Interviewer: How does a small antibody domain hold on to a surface built mostly of helices, where greasy patches lie between acids, bases and polar side chains? The target is a lysozyme inhibitor LprI family protein from Gammaproteobacteria, and the binder is a nanobody. Numbering runs straight along each chain.
Target sequence: MRATLAFIICMLLVQHAFADSHALRAEEKECGEHMSYKRISSCFSALYIKADQELNDQYSRLSNSIDAENRSNLVTAQRLWVKFREADCLFSEPRKESDHIVSSGHSICLTRRTLDRLEQLENYNVKKGCNGCAW
Starting nanobody sequence: EVQLAESGGGLVEPGGSLRLSCAASGRTSDIYGMGWGRQAPGKQRELVATILESGITLYVDSVKGRFTISRDNAKNTVYLQMNSLKPEDTAVYYCNARWFYGDIPLEQSWGQGTQVTVSS

Backbone model:
């Protein structure tokens, strides 16, 4: 009974980690299928909030699984990446005065960058059983 | 650490308005985003609005068009203007800050909460 319960919990945790990014990518595709920019923008804004929370959860899991030196490097990388995400999306989605279109492109860009980073952080976790193997 | 203090909650009739405030203090230079979450009775806490360092605002569908998040950087204060309030908006509202601190991996701080009640 204890071994069976632990086995089930382990399988659920692994599947949950992969499903999180895959589930969010499915929502991203659905957001892009709306017929108007207003609906697309609203969908991506809500999706960004979810994706950012999931990214921070994955960041915490990764941070807790590595030693202090590698954690310090991860902290530095993630701080720079957060600033990169905003700056890159400001560049790639240029704004126009009084134009909500700039806002629409921003939420799409922020969501896509956030999902890309989530997948990067999840990839490091795929190397389980070897603390720091990806580094 | 970052400390968050909310204010502005209360009782309001459907269709009414409230403005919530959240003052951040402590190591505010480590903050990279702020927002508002809410927790209705028997429900999980949900983040409903976020404002980025760039000033871009993002909302969940249930509040978009009715709620407006804004920030006064000189005062380290974030506001939530809530208009056209509905009974389903009844919840404890929490200020949220996303930040990094040393080797602490958890990057969210929540305030103590302020009650918003929408009923006749």
């Amino acid at each position: 009974m204890r071994a069976t319960l632990a086995f089930i919990i382990c399988m659920l945790l692994v599947q949950h980690a992969f499903a999180d990014s895959h589930a969010l990518r499915a929502e991203e595709k659905e957001c892009g299928e709306h017929m108007s920019y207003k609906r697309i923008s609203s969908c991506f804004s809500a999706l960004y909030i979810k994706a950012d929370q999931e990214l921070n959860d994955q960041y915490s899991r990764l941070s807790n699984s590595i030693d202090a030196e590698n954690r310090s490097n991860l902290v530095t990388a993630q701080r720079l990446w957060v600033k990169f995400r905003e700056a890159d999306c400001l560049f790639s989605e240029p704004r126009k005065e009084s134009d909500h279109i700039v806002s629409s492109g921003h939420s799409i860009c922020l969501t896509r960058r956030t999902l890309d980073r989530l997948e990067q952080l999840e990839n490091y976790n795929v190397k389980k059983g070897c603390n720091g193997c990806a580094w | 650490e970052v400390q968050l203090a909310e204010s502005g909650g209360g009782l309001v009739e459907p269709g009414g308005s409230l403005r919530l405030s959240c003052a951040a203090s402590g190591r505010t230079s480590d903050i990279y985003g702020m927002g508002w979450g809410r927790q209705a009775p028997g429900k999980q806490r949900e983040l409903v609005a976020t404002i980025l360092e760039s000033g871009i605002t993002l909302y969940v569908d249930s509040v978009k068009g009715r709620f407006t998040i804004s920030r006064d950087n000189a005062k380290n204060t974030v506001y939530l203007q809530m208009n056209s309030l509905k009974p389903e908006d009844t919840a404890v509202y929490y200020c949220n800050a996303r930040w990094f601190y040393g080797d602490i991996p958890l990057e969210q701080s929540w305030g103590q909460g302020t009650q918003v009640t929408v009923s006749s």

Designer: Such a site asks for two things at once: side chains that fill the greasy patches, and polar or charged ones that find partners. The poses, and the direction in which each replacement shifts binding, are computed; no measurement has confirmed them.

Interviewer: Take the starting sequence as the template. What happens with E53->V/R98->L, one replacement in CDR2 and one in CDR3?

Designer: The pair is predicted to be strongly deleterious, so the template stays. In the template, binder E53 forms a salt bridge with the target's K83 and a backbone hydrogen bond to E86, though its charge also sits near that acid. Binder R98 forms a salt bridge with the target's D52. The variant has no reliable modelled pose, but neither valine nor leucine can form a salt bridge, which probably matters. The two effects can't be separated.

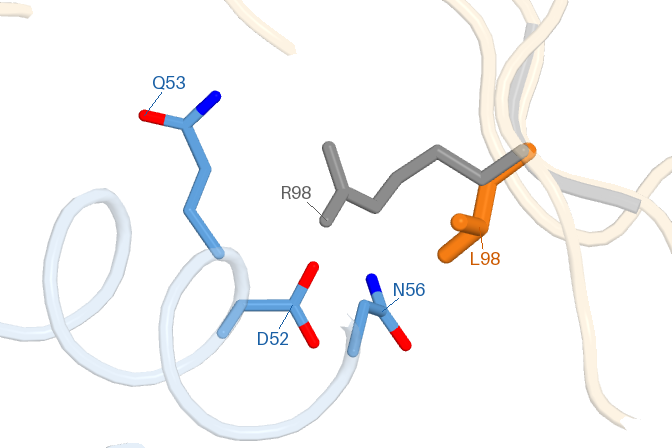
R98->L laid onto the earlier design's pose, with the old side chain in gray, the new one in orange and the target's D52, Q53 and N56 in blue. Throughout, dashed lines are the polar contacts of just the one model drawn; the discussion ignores those that don't recur across predictions.

Interviewer: And I56->T, in CDR2 of the same template?

Designer: Predicted affinity is higher, and T56 enters the template. I56 packs against the target's H106, whereas T56 hydrogen-bonds to both R95 and H106. A likely reason is that threonine's hydroxyl suits these polar neighbours better than a purely greasy side chain does. As a single replacement, it earns the credit alone.

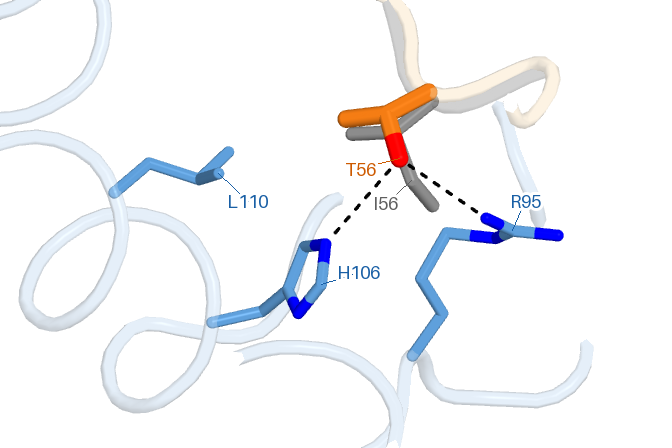
I56->T beside the target's R95, H106 and L110.

Interviewer: Next door is T57. What does T57->L do?

Designer: It makes a poorer predicted binder, so T57 stays. Both side chains only graze the target's H100 and V102. The differences lie elsewhere: binder L52 no longer packs on the target's L110, and the backbone of binder Y59 loses its hydrogen bond to S45. Perhaps the bulkier leucine disturbs its neighbours, but its own contacts don't show how.

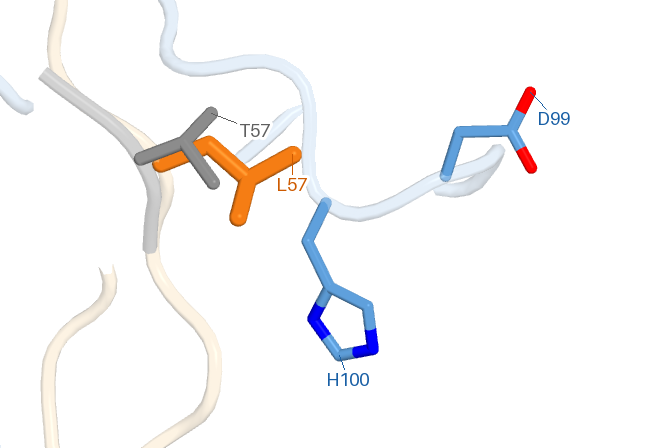
T57->L near the target's D99 and H100.

Interviewer: Now three together, Y32->F/S54->A/F100->L, across all three CDRs.

Designer: The combination is predicted to be deleterious, and the template is unchanged. Before the change, Y32 packs on the target's V82, F100 packs on Q78, R79 and V82, and S54 hydrogen-bonds to E86 and R95 through both backbone and side chain. The new pose is too uncertain to read. Alanine cannot make the serine side chain's hydrogen bonds, and leucine lacks phenylalanine's ring; either could contribute, but the trio doesn't say which.

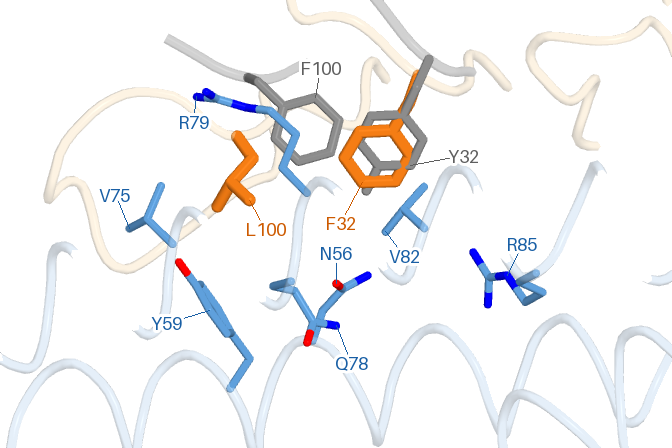
F100->L and Y32->F, with the target's N56, Y59, V75, Q78, R79, V82 and R85.

Interviewer: What about L52->S/R98->A/Y101->I?

Designer: This design has far lower predicted affinity and is dropped. L52, in CDR2, packs on the target's Y48, E86 and L110. In CDR3, R98 pairs with D52 and hydrogen-bonds to Q53, while Y101 only grazes R79. No dependable pose exists for the variant. Losing a greasy side chain and a positive charge together plausibly hurts, with the shares unknown.

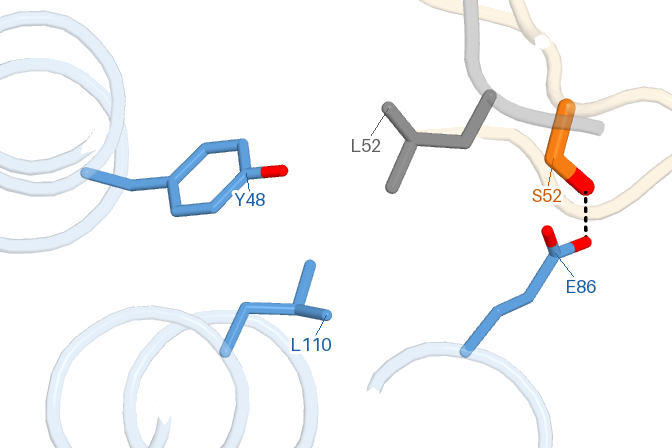
L52->S at the target's Y48, E86 and L110.

Interviewer: Position 54 again, with a charge this time: S54->E/F100->M.

Designer: Predicted binding is weaker, so S54 and F100 remain. E54 gains a salt bridge with the target's R95 and packs on E86 and L90, but it gives up serine's hydrogen bonds and sets a negative charge close to E86. That repulsion may offset the new salt bridge. M100 still packs on R79 and V82, now with a backbone hydrogen bond to R79, but no longer packs on Q78. The pair can't be split.

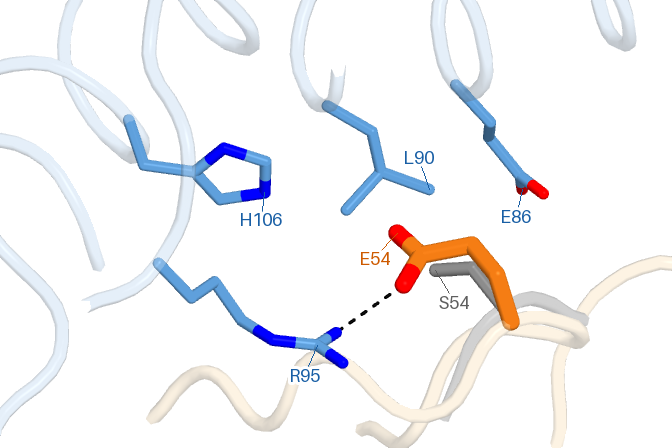
S54->E among the target's E86, L90, R95 and H106.

Interviewer: Then L58->F in CDR2 with L106->M in CDR3?

Designer: The pair is predicted to be beneficial, and both residues are carried forward. L58 packs on the target's S45, Y48 and L110; F58 packs on Y48, I49, S107 and L110. M106 keeps the contacts with N56 and Y59 and adds Q78. There are costs: L52 loses its packing on E86 and L110, and E53 its salt bridge with K83. The larger aromatic ring probably fills the greasy patch better, though this pair alone doesn't prove it.

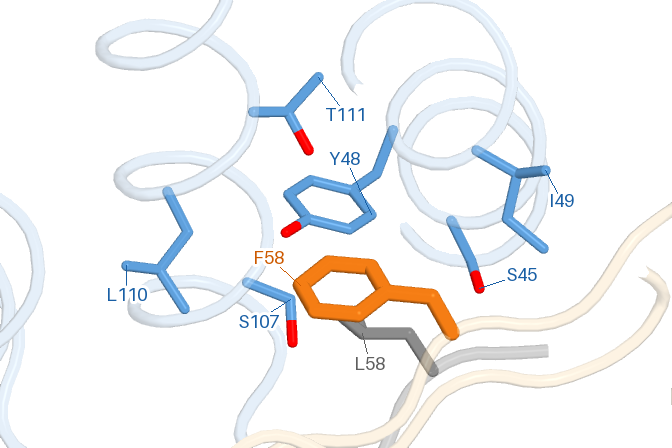
L58->F with the target's S45, Y48, I49, S107, L110 and T111.

Interviewer: Three more in CDR3: Y101->E/I104->K/E107->Q.

Designer: This is a better predicted binder, and all three join the template. The contacts explain little of it. Position 101 grazes the target's R79 before and after, K104 lightly meets Y59 and V75 where I104 had no steady contact, and position 107 has none either way. A negative E101 near a positive R79 is a reasonable but unproven factor.

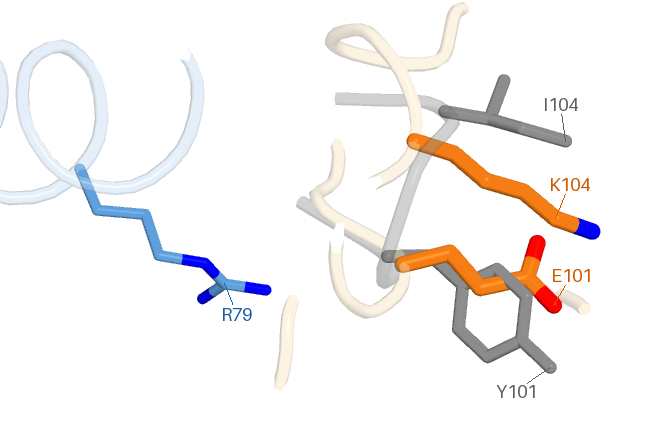
I104->K and Y101->E, with the target's R79.

Interviewer: Back to CDR1, with Y32->V/G33->Q.

Designer: Predicted affinity rises again, and the template takes both. V32 still packs on the target's V82, as Y32 did. G33 had no steady contact, whereas Q33 hydrogen-bonds to Y48 and D52. Glutamine's polar side chain probably helps here, despite L52 losing its packing on Y48 and M106 on Q78. The shares of the two replacements remain unseparated.

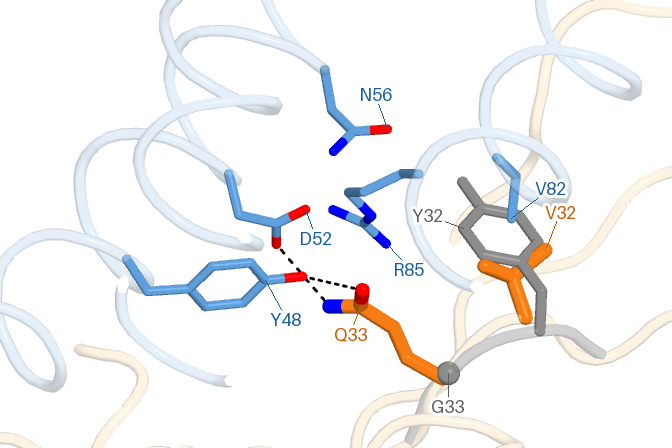
G33->Q and Y32->V near the target's Y48, D52, N56, V82 and R85.

Interviewer: How does T50->S/S54->G fare on that template?

Designer: It is predicted to be deleterious, and neither residue is kept. S50 grazes the target's I49 but not Y48. S54's hydrogen bond to E86 disappears, and G54 offers only a backbone hydrogen bond to R95. Elsewhere, L52 regains Y48 and T56 packs on S107 but loses its hydrogen bond to R95. Glycine has no side chain to replace serine's, a plausible part of the loss.

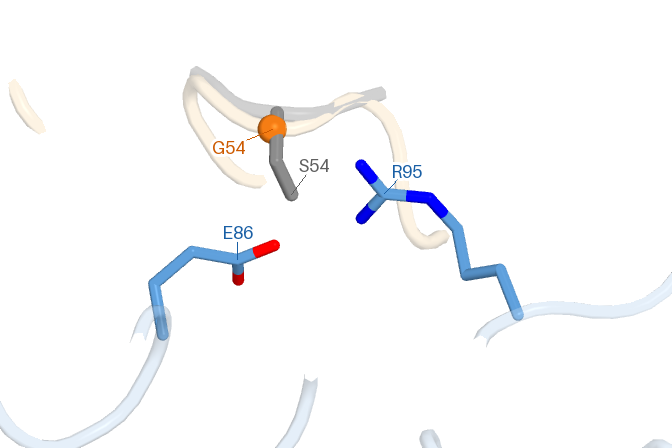
S54->G beside the target's E86 and R95.

Interviewer: Now a polar residue at 58: F58->N/E101->D.

Designer: Predicted affinity falls sharply, so F58 and E101 stay. N58 hydrogen-bonds to the target's S45 and packs on S45, Y48 and I49, but loses S107 and L110. D101 grazes R79 just as E101 does. Q33 also loses its bond to D52, and T56 its packing on L110. The small polar side chain probably fills the greasy patch poorly, though two replacements changed together.

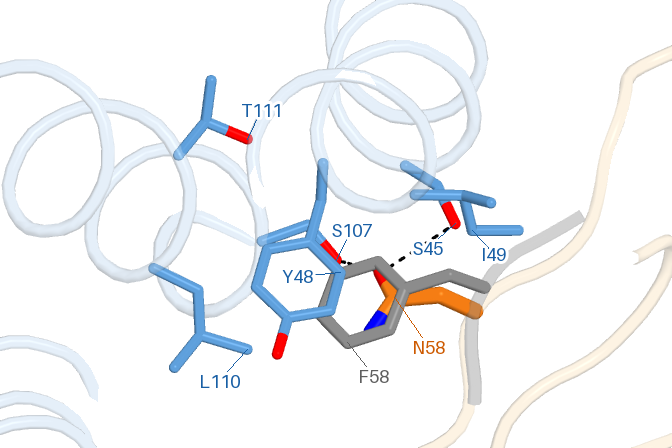
F58->N with the target's S45, Y48, I49, S107, L110 and T111.

Interviewer: And F58->L by itself?

Designer: It is a poorer predicted binder, and the template holds. L58 packs on the target's S45 and Y48, giving up I49, S107 and L110. Q33 loses its hydrogen bond to Y48 and T56 its packing on L110, although L52 regains Y48 and E86. This isolates the side chain: phenylalanine is favored over leucine here, probably for its larger aromatic surface.

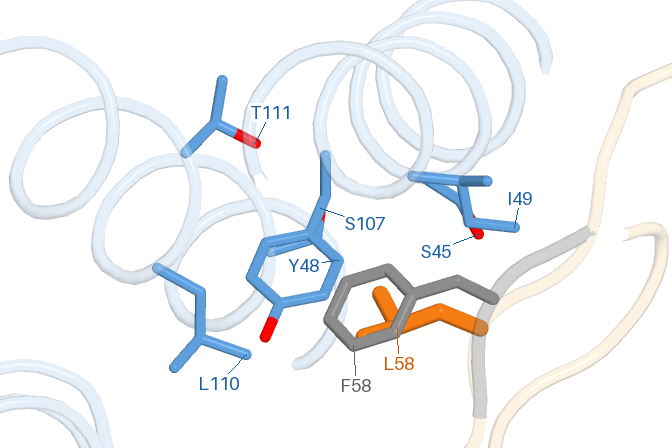
F58->L with the target's S45, Y48, I49, S107, L110 and T111.

Interviewer: What does a charge do at 52, as in L52->E alone?

Designer: It is predicted to be strongly deleterious, so L52 stays. That leucine only lightly touches the target's Y48, R85, E86 and L110, yet the replacement leaves no trustworthy pose. A negative charge near E86 probably repels, even with R85 close by.

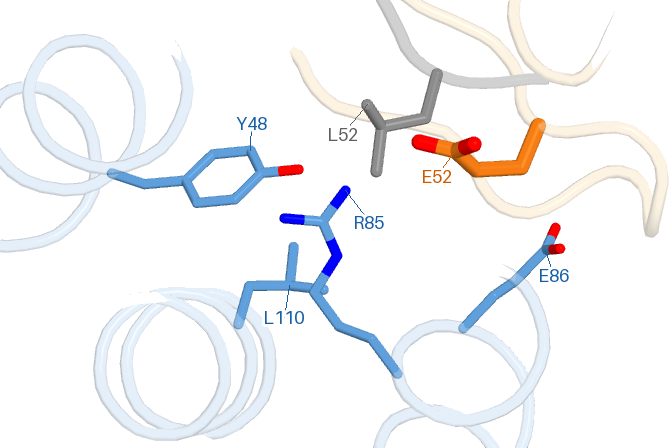
L52->E near the target's Y48, R85, E86 and L110.

Interviewer: Then F58->N/F100->W?

Designer: The result is much lower predicted affinity, and the template is untouched. W100 keeps F100's packing on the target's Q78 and R79 and adds Y59. N58 hydrogen-bonds to S45 but loses S107 and L110. Q33 loses D52, and M106 loses Y59. Tryptophan's added contact doesn't rescue the design; the lost greasy packing at 58 is the likelier weakness.

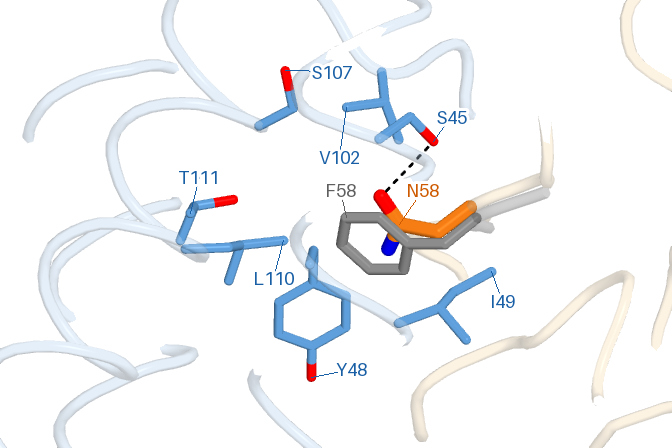
F58->N with the target's S45, Y48, I49, V102, S107, L110 and T111.

Interviewer: V32->H/F58->E/D103->Y changes all three CDRs. What comes of it?

Designer: It is a far poorer predicted binder, and none of it is kept. The template's V32 packs on the target's V82, F58 on Y48, I49, S107 and L110, while D103 grazes R71, S72 and V75. The variant's pose is unreliable. A charged glutamate in a greasy patch is a plausible culprit, but the trio isolates nothing.

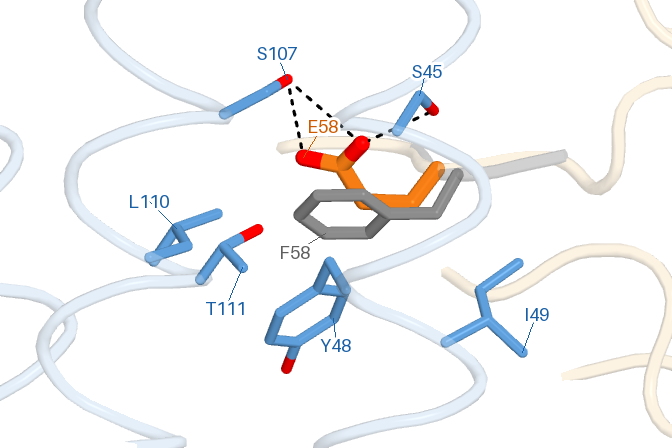
F58->E with the target's S45, Y48, I49, S107, L110 and T111.

Interviewer: And D103->E alone?

Designer: It is predicted to be neutral, so the template keeps D103. E103 hydrogen-bonds to the target's S72, where D103 has only light contacts. The acid is preserved, which may be why little changes.

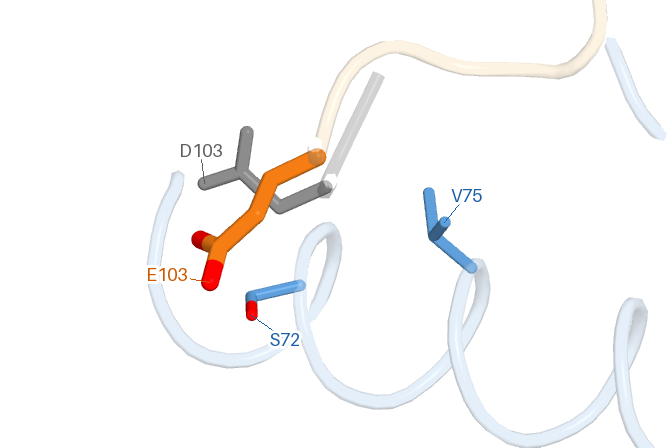
D103->E beside the target's S72 and V75.

Interviewer: What about Q33->F/F58->Y/E101->N?

Designer: Predicted affinity is far lower, and the template stands. Q33 hydrogen-bonds to the target's Y48 and D52, F58 packs in its greasy patch, and E101 grazes R79. No new pose can be trusted. Phenylalanine cannot replace glutamine's side-chain hydrogen bonds, a possible reason, but tyrosine's part at 58 stays unknown.

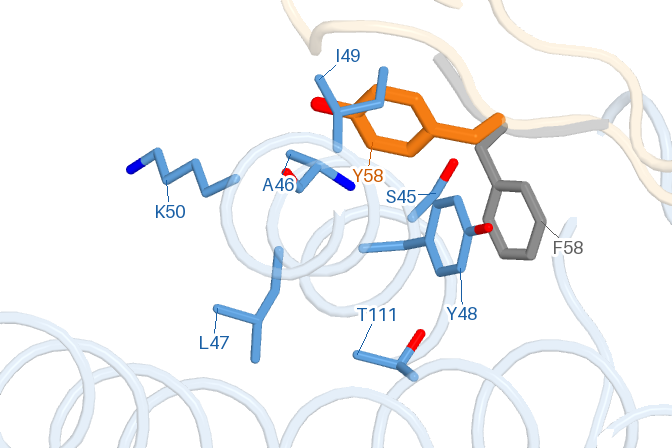
F58->Y laid onto the earlier design's pose, with the target's S45, A46, L47, Y48, I49, K50 and T111.

Interviewer: So which sequence is the overall best?

Designer: The template as it stands, with V32, Q33, T56, F58, E101, K104, M106 and Q107. Its predicted affinity is far higher than the starting design's.
Final nanobody sequence: EVQLAESGGGLVEPGGSLRLSCAASGRTSDIVQMGWGRQAPGKQRELVATILESGTTFYVDSVKGRFTISRDNAKNTVYLQMNSLKPEDTAVYYCNARWFEGDKPMQQSWGQGTQVTVSS

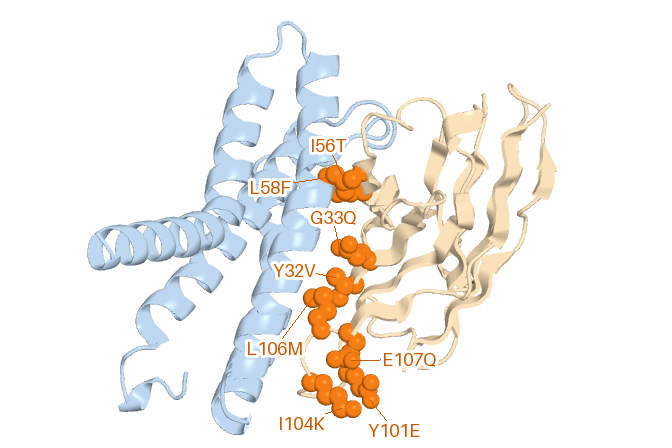
The whole final complex, target in pale blue and binder in pale orange, with the side chains that differ from the start as orange spheres.

Interviewer: What does this target want from a binder?

Designer: The predictions favor a large aromatic side chain at binder position 58, against the target's Y48, I49, S107 and L110. Phenylalanine beats leucine in isolation; asparagine, glutamate and tyrosine appear only in failing combinations. Position 52 favors a greasy leucine and should avoid glutamate; serine is suspect. Position 56 favors threonine, which can hydrogen-bond to R95, and 57 favors threonine over leucine.

Elsewhere the evidence is shared between replacements. Keep a positive arginine at 98 for the target's D52, a small hydroxyl side chain at 54 for E86, and phenylalanine at 100 for Q78 and R79. Glutamine at 33, reaching Y48 and D52, looks useful alongside valine at 32. At 103, either acid serves. Above all, avoid stripping out paired charges or placing a negative charge near E86 without a clear gain.